# Minibinder design against a Salinimicrobium gaetbulicola acyltransferase

The target was an acyltransferase from Salinimicrobium gaetbulicola, and the sequence used may represent a single domain. The site lay near its N-terminus, along a largely hydrophobic helical stretch and the loop that follows.

Target sequence: MIKRGVRLFLRYVRAIERRFSQFFISLQLEKNGSGFRCDQNVTIYEGENVKIGMNNVFNNGVIIQSCEGAKINLGDNVTLSYGVKIITGNLSVQSLDNSNKRSHISNSIKIGNNVWIGANALILPGVEIADNIIIGAGSIVNKSLSESNYIYAGNPARRIKYLKR

Starting minibinder, 66 residues: MDELKKKMIEQFKIQYPDEDKNSKDPTAVRIREIVAKGELSSEDLAEAAELILIYIFKKSLGLVDN

Folding the sequences together gives this model.
Amino acid sequence: MIKRGVRLFLRYVRAIERRFSQFFISLQLEKNGSGFRCDQNVTIYEGENVKIGMNNVFNNGVIIQSCEGAKINLGDNVTLSYGVKIITGNLSVQSLDNSNKRSHISNSIKIGNNVWIGANALILPGVEIADNIIIGAGSIVNKSLSESNYIYAGNPARRIKYLKR
Amino acid sequence: MDELKKKMIEQFKIQYPDEDKNSKDPTAVRIREIVAKGELSSEDLAEAAELILIYIFKKSLGLVDN
Repeated sequence: MIKRGVRLFLRYVRAIERRFSQFFISLQLEKNGSGFRCDQNVTIYEGENVKIGMNNVFNNGVIIQSCEGAKINLGDNVTLSYGVKIITGNLSVQSLDNSNKRSHISNSIKIGNNVWIGANALILPGVEIADNIIIGAGSIVNKSLSESNYIYAGNPARRIKYLKR
Repeated sequence: MDELKKKMIEQFKIQYPDEDKNSKDPTAVRIREIVAKGELSSEDLAEAAELILIYIFKKSLGLVDN
């Protein structure tokens, strides 16, 4: 009785959270295409620098960080799995010499079409990812991935296997 | 502030597509009436934005039917 009421209440709370998260995240983006799906607990920094195409999916825990005017552009049919992070900012080497003078450098990121980024993968500043790529869970992508139709994985991410269609 | 409300209307159209155009839900009907005016006053934008939030809330609770 009481447990059933609590489960029903929590289902409504989660539905509300998801729908409002999707709506408010879309308001933060510079542009998004149709078919956008977005879970709760997604964080966008400086979303006016973030454009995404059609049919993109942001799962729970995704962080998209644009800083210092860098751009993040995603194409169509991009899936960001659970906890994926896309970051454009680095602390400059000069900041090591003076802890009171923090400075950042940033590099734009571009992700093509039909890309699936596995859970908890990290996309580092300046990376460009070509079309038709799968990135394995937990991967660290620190260099551009230019060869379409492959699975990449690891830390750092390396080409693993051709995608058989 | 009015720019945010305009973006809310744009996102409503994108996320709640054409099949909701025939919805008999009073909230959806009123949103369509306001948007149909063309050039919207600040009062029109404020009403539409509020109704959009109400609609999303109703949809989340399963209270919206066609």

All structures and changes in binding described here were computational predictions, not experimental observations.

The starting binder met the site with two helices. Helix 4 lay against target Y12, A15, I16, R19, F20, F23 and F24. Helix 1 covered target F23 and L27 and made hydrogen bonds between target Q22 and N32. Each variant was built on, and compared with, the best design at that point, called the parent. All edits were to the binder.

## Helix 4 near target R19 and helix 1 near target L27

S60Y+L61M changed the end of helix 4, where S60 had rested on target A15 and I16, and L61 on target Y12 and I16. The variant ranked far lower than the starting design. Y60 touched target I16 and R19, M61 kept only I16, and binder I56 and K59 both lost R19. The tyrosine may have come between that arginine and its former partners, although the lost Y12 contact could also have mattered.

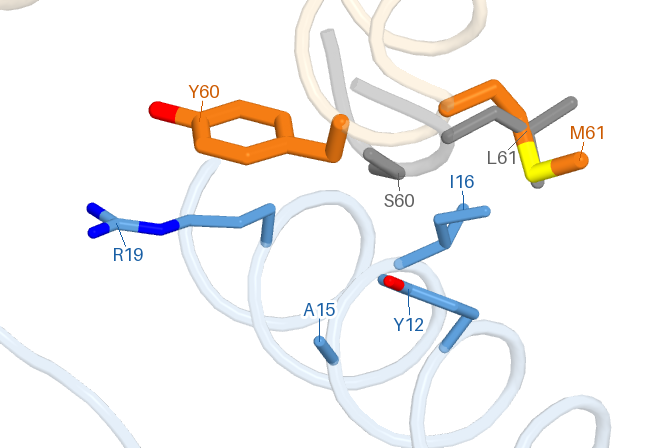
S60Y+L61M beside target Y12, A15, I16 and R19, with old side chains in gray, new ones in orange and target residues in blue. In every panel, a dashed line is a polar contact in that particular model; the text counts only contacts that most of the models share.

Y16D+S60Q replaced a loop tyrosine that had grazed target R19, along with the serine on target A15 and I16. It ranked far lower. No reliable placement on the target emerged, so there were no contacts to show which edit was responsible.

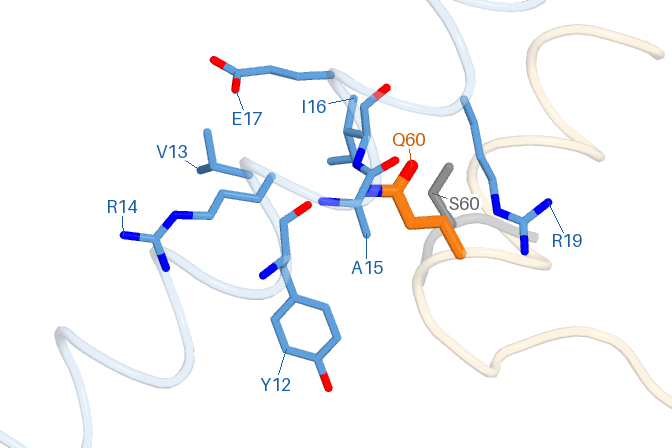
S60Q overlaid on the parent's pose, near target A15, I16 and R19.

In helix 1, K7P+Q15D altered two hydrogen-bonding residues. K7 had lain against target L27 and bonded to the backbone of L27 and L29, while Q15 had bonded to target Q22 and S26. The ranking was far lower, and the binding geometry was uncertain. Proline may have distorted the helix, and aspartate may have been too short to reach the glutamine's partners.

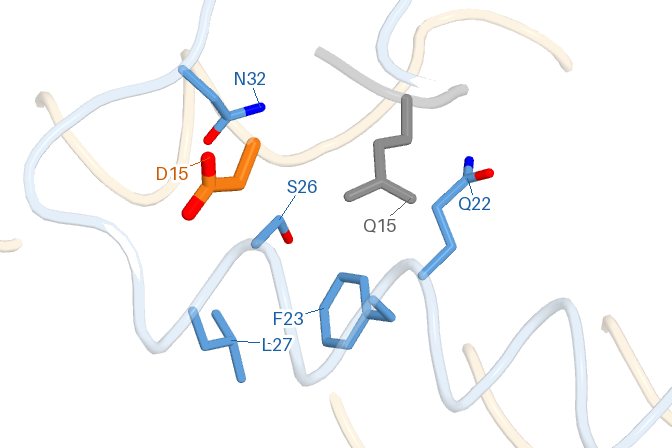
Q15D overlaid on the parent's pose, with target Q22, F23, S26, L27 and N32.

K7M+K59R exchanged the lysine bonded to the target backbone and a second lysine that had lain along target R19. This pair ranked lower. M7 still touched target L27 but could not donate the hydrogen bonds, and R59 put its positive charge close to target R19. Either the missing bonds or the repulsion could explain the drop.

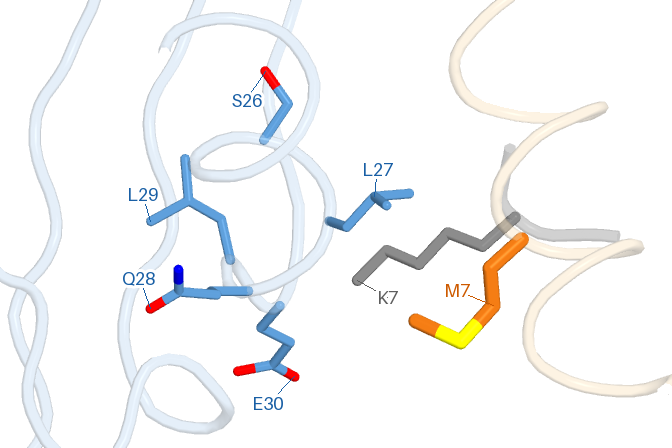
K7M beside the target stretch from S26 to E30.

K7Y+S60E replaced the binder's link to the backbone of target L27 and L29, together with its contact on target A15 and I16. It ranked far below the parent and had no dependable pose. A glutamate near target R19 could in principle form a salt bridge, but the result gave no evidence of one.

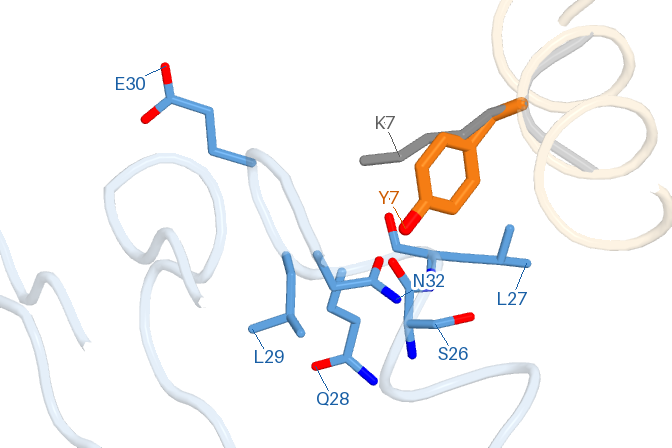
K7Y overlaid on the parent's pose, near target L27, L29 and N32.

## The hydrophobic face and the glutamines of helix 1

I52L+F57D edited the nonpolar face of helix 4, where I52 had touched target F23 and F57 had covered target I16 and F20. The result ranked far lower, with the binder's position unresolved. Putting a charged aspartate against hydrophobic side chains was the likelier cause, though it was not tested alone.

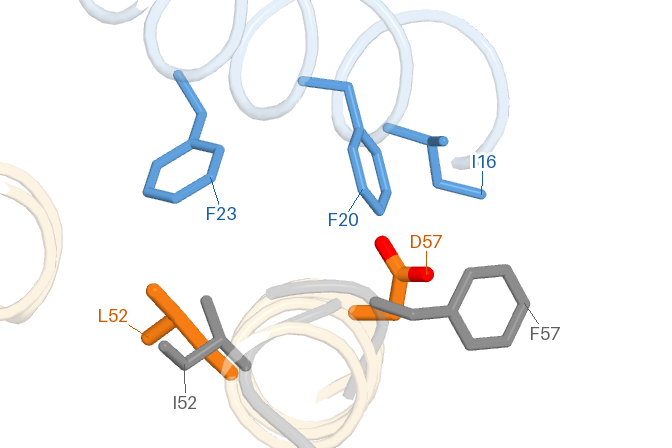
I52L+F57D overlaid on the parent's pose, with target I16, F20 and F23.

Before L4I+Q15N, L4 had just brushed target L27, and Q15 had hydrogen-bonded to target Q22 and S26. The variant ranked lower. I4 made no consistent contact, and N15 only skimmed target F23, S26 and N32. Asparagine keeps the amide but is one carbon shorter, which probably left both bonding partners out of reach.

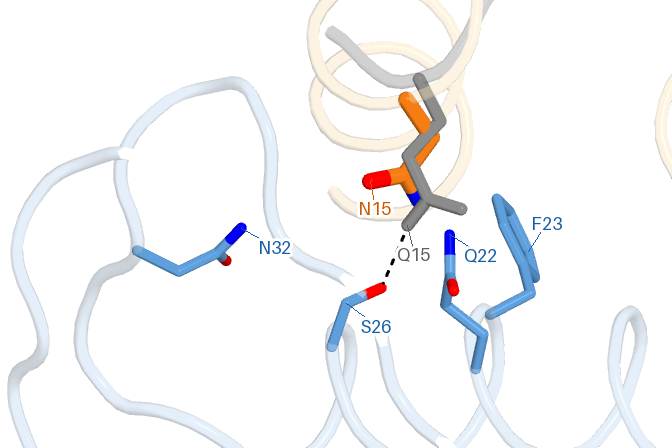
Q15N with target Q22, F23, S26 and N32.

Q11E+Q15E turned both interface glutamines into acids. Q11 had sat against target F23, S26 and L27 and hydrogen-bonded to S26 and N32, next to the bonds from binder Q15 to target Q22 and S26. The pair ranked far lower, and no convincing complex was predicted. Glutamate has nearly the same shape as glutamine, so the likely costs were losing the amide donors and bringing two negative charges together.

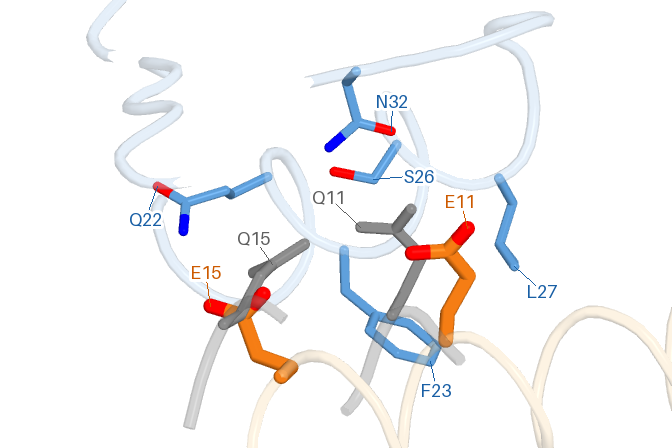
Q11E+Q15E with target Q22, F23, S26, L27 and N32.

Q11R+I52M lengthened the glutamine bonded to target S26 and N32 and the isoleucine on target F23. It ranked about level with the parent, which was retained. Binder R11 hydrogen-bonded to the backbone of target S26, L29 and E30 and lay against S26, L27, K31 and N32. M52 had no lasting contact, although binder L53 picked up target F23, and binder Q15 shifted its bond to the backbone of target Q22. One set of interactions seems to have been traded for another of similar value.

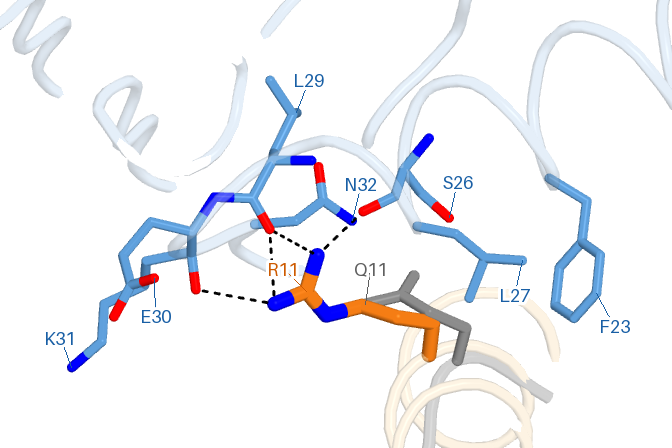
Q11R among target F23, S26, L27 and the loop from L29 to N32.

Q11A+I56V trimmed the same hydrogen-bonding glutamine and an isoleucine that had spanned target R19, F20 and F23. A far lower ranking followed, without a trustworthy pose. Alanine has no side-chain hydrogen bonds and valine fills less space, so both helices may have lost some of their fit.

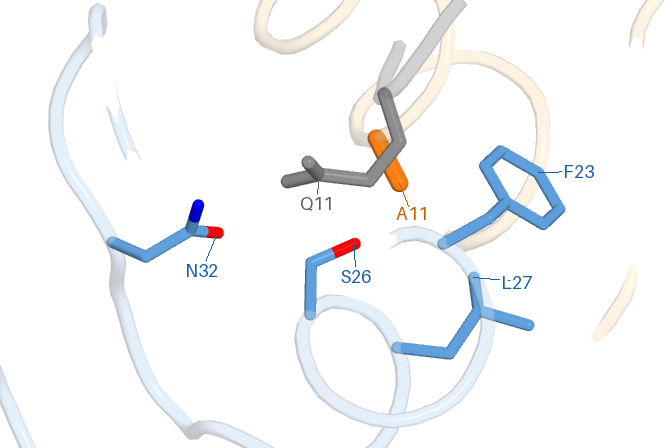
Q11A with target F23, S26, L27 and N32.

L4S+I56E put polar residues in place of the leucine at the edge of target L27 and the isoleucine on target R19, F20 and F23. This variant also ranked far lower and could not be placed reliably. Burying a carboxylate beside two phenylalanines probably cost more than any attraction to target R19 could repay.

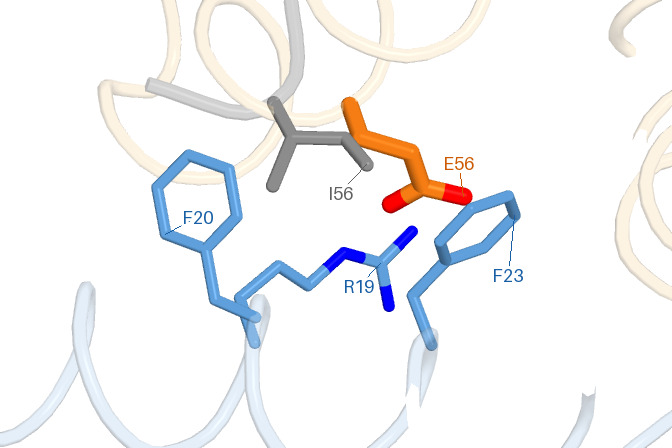
I56E with target R19, F20 and F23.

## The end of helix 4 and the surface of helix 2

K59Y+D65E changed the lysine alongside target R19 and a loop aspartate with no regular target contact. It ranked higher and became the parent. Y59 still lay against target R19, E65 stayed free of the target, and binder S60 lost target A15. An aromatic ring can pack against arginine without the repulsion of a lysine, making K59Y the more plausible source of the gain, though the edits were not separated.

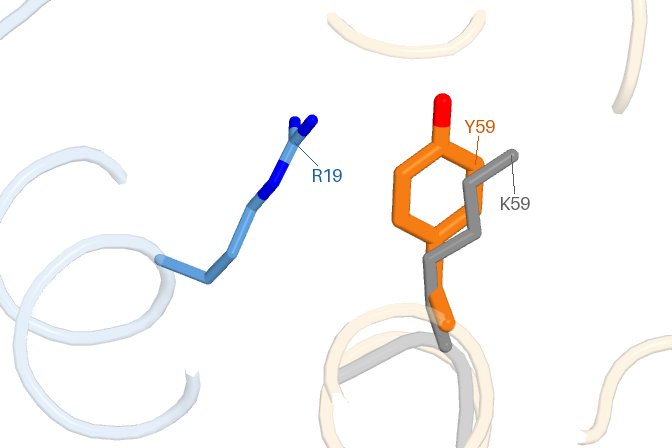
K59Y beside target R19.

On this new parent, S60P+L61F replaced the serine on target I16 and the leucine on target Y12 and I16. The variant ranked lower. P60 touched target Y12, A15 and I16 and made a backbone hydrogen bond to R19, while F61 reached target R11, Y12 and A15. The backbone of binder F57 also bonded to target Y12, but binder Y59 lost target R19. Proline may have reshaped the helix end at a cost the added contacts did not cover.

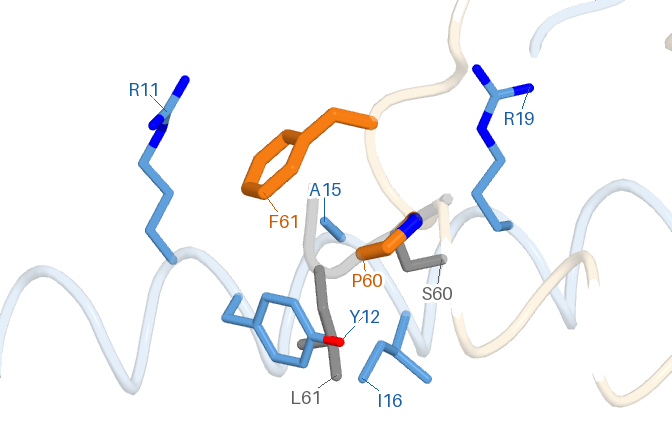
S60P+L61F with target R11, Y12, A15, I16 and R19.

E19D+D20Y altered two acidic residues in helix 2, neither of which had been in sustained contact with the target. The pair ranked higher and was carried forward. The new residues did not engage the target either, so the contacts did not explain the improvement.

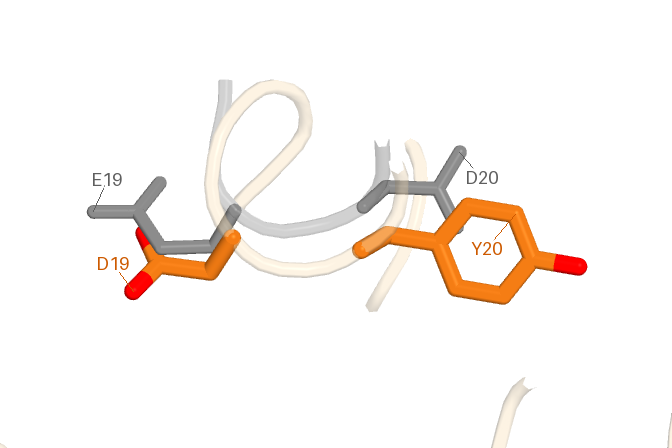
E19D+D20Y on the binder, with no target residue near enough to be drawn.

## Around target F23 and the adjoining loop

K7M+Q11S replaced the lysine bonded to the backbone of target L27 and L29 and the glutamine bonded to target S26 and N32. It ranked far lower. M7 kept only its packing against target L27, while S11 retained target F23 and the S26 bond but lost L27 and N32. Binder Q15 also lost its bonds to target Q22 and S26 and its contact with F23. The thinner hydrogen-bond network probably outweighed new packing elsewhere, such as binder I14 on target G33.

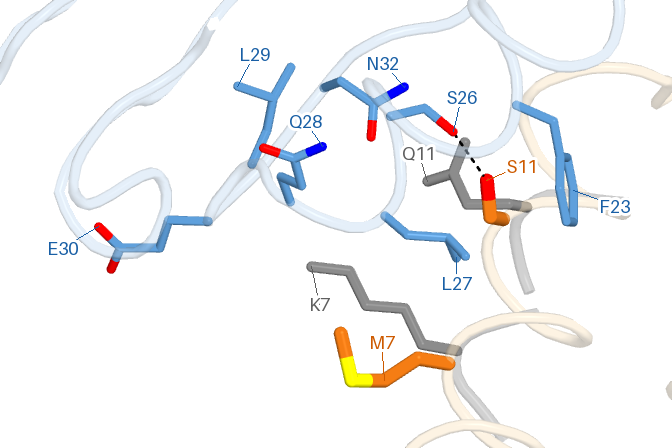
K7M+Q11S near target F23, S26, L27, L29 and N32.

K7Y+S60A put a ring in place of that same backbone-bonded lysine and removed the hydroxyl from the serine on target I16. Again the ranking was far lower. Y7 touched target L27 and bonded to the backbone of L29, but no longer to that of L27, and A60 touched target I16 and R19. Lysine's flexible, charged tip may suit the carbonyls at the end of the target helix better than a hydroxyl does. However, every variant that replaced S60 also ranked lower, whatever the new residue's size, so either edit could have contributed.

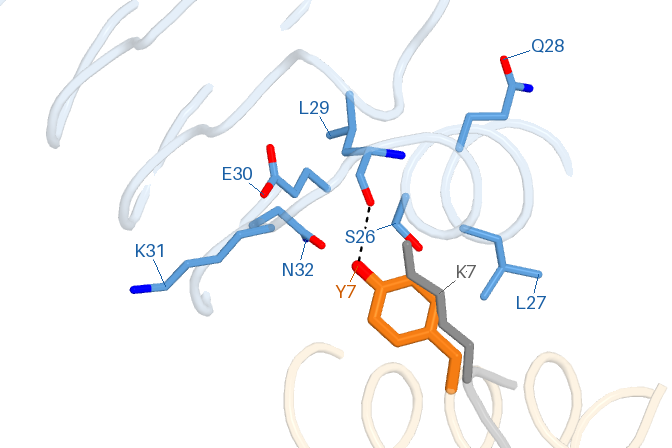
K7Y beside the target stretch from S26 to N32.

L53A+I56L changed the leucine covering target F20, F23 and F24 and the isoleucine on target R19, F20 and F23. The variant ranked far below the parent. L56 kept the same partners, but A53 scarcely reached target F20. Helix 1 contacts changed too: binder Q11 lost its bond to target S26, and binder Q15 bonded to the backbone of target G33 instead of to Q22. Uncovering the phenylalanine cluster was the likeliest cause.

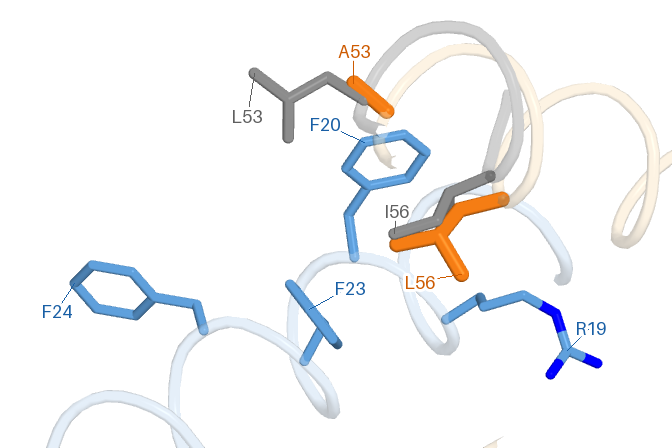
L53A+I56L with target R19, F20, F23 and F24.

K13I+I14L edited a lysine with no persistent target contact and an isoleucine that, in this parent, had only grazed target N32, G33 and S34. It ranked higher, and both edits were kept. I13 stayed off the target, L14 settled against target G33 and S34, and binder Q15 lost its contact with target F23. Leucine branches farther from the backbone and may have fitted the loop better, although an indirect effect of K13I could not be excluded.

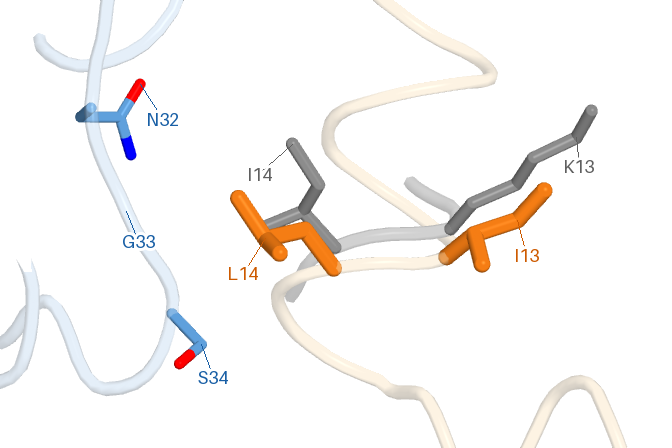
K13I+I14L with target N32, G33 and S34.

## The interface as a whole

The best design carried K13I+I14L+E19D+D20Y+K59Y+D65E. It ranked far higher than the starting design, and its interface was predicted with confidence.

Final sequence: MDELKKKMIEQFILQYPDDYKNSKDPTAVRIREIVAKGELSSEDLAEAAELILIYIFKYSLGLVEN

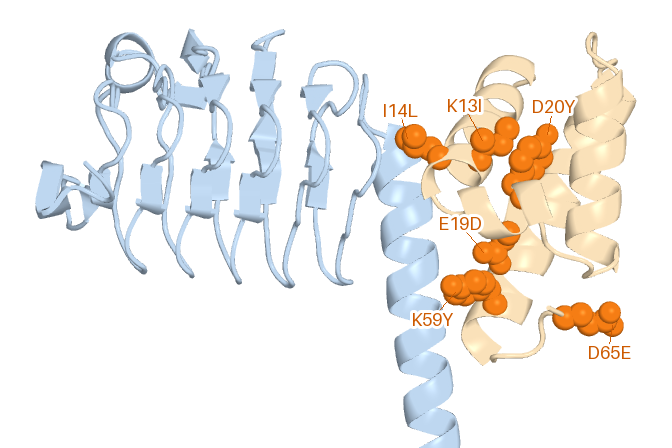
The final complex, with the target in pale blue, the binder in pale orange and side chains that differ from the start as orange spheres.

The predictions favored a hydrophobic face on helix 4, with binder I52, L53, I56, F57 and L61 covering target Y12, I16, F20, F23 and F24. Binder L4 and M8 extended that cover to target L27. In helix 1 they favored long hydrogen-bond donors: lysine at position 7 for the backbone of target L27 and L29, and glutamines at 11 and 15 for target Q22, S26 and N32, with arginine apparently tolerated at 11. At the edges, the preferred binder had leucine at 14 against the target loop, an uncharged aromatic at 59 against target R19, and serine at 60.

The predictions disfavored variants with acids on the hydrophobic face or in place of the glutamines, shorter side chains at 11, 15, 53 or 56, proline in either contact helix, or any tested replacement of binder K7 or S60. Because the edits always came in pairs, these preferences for individual positions remained inferences.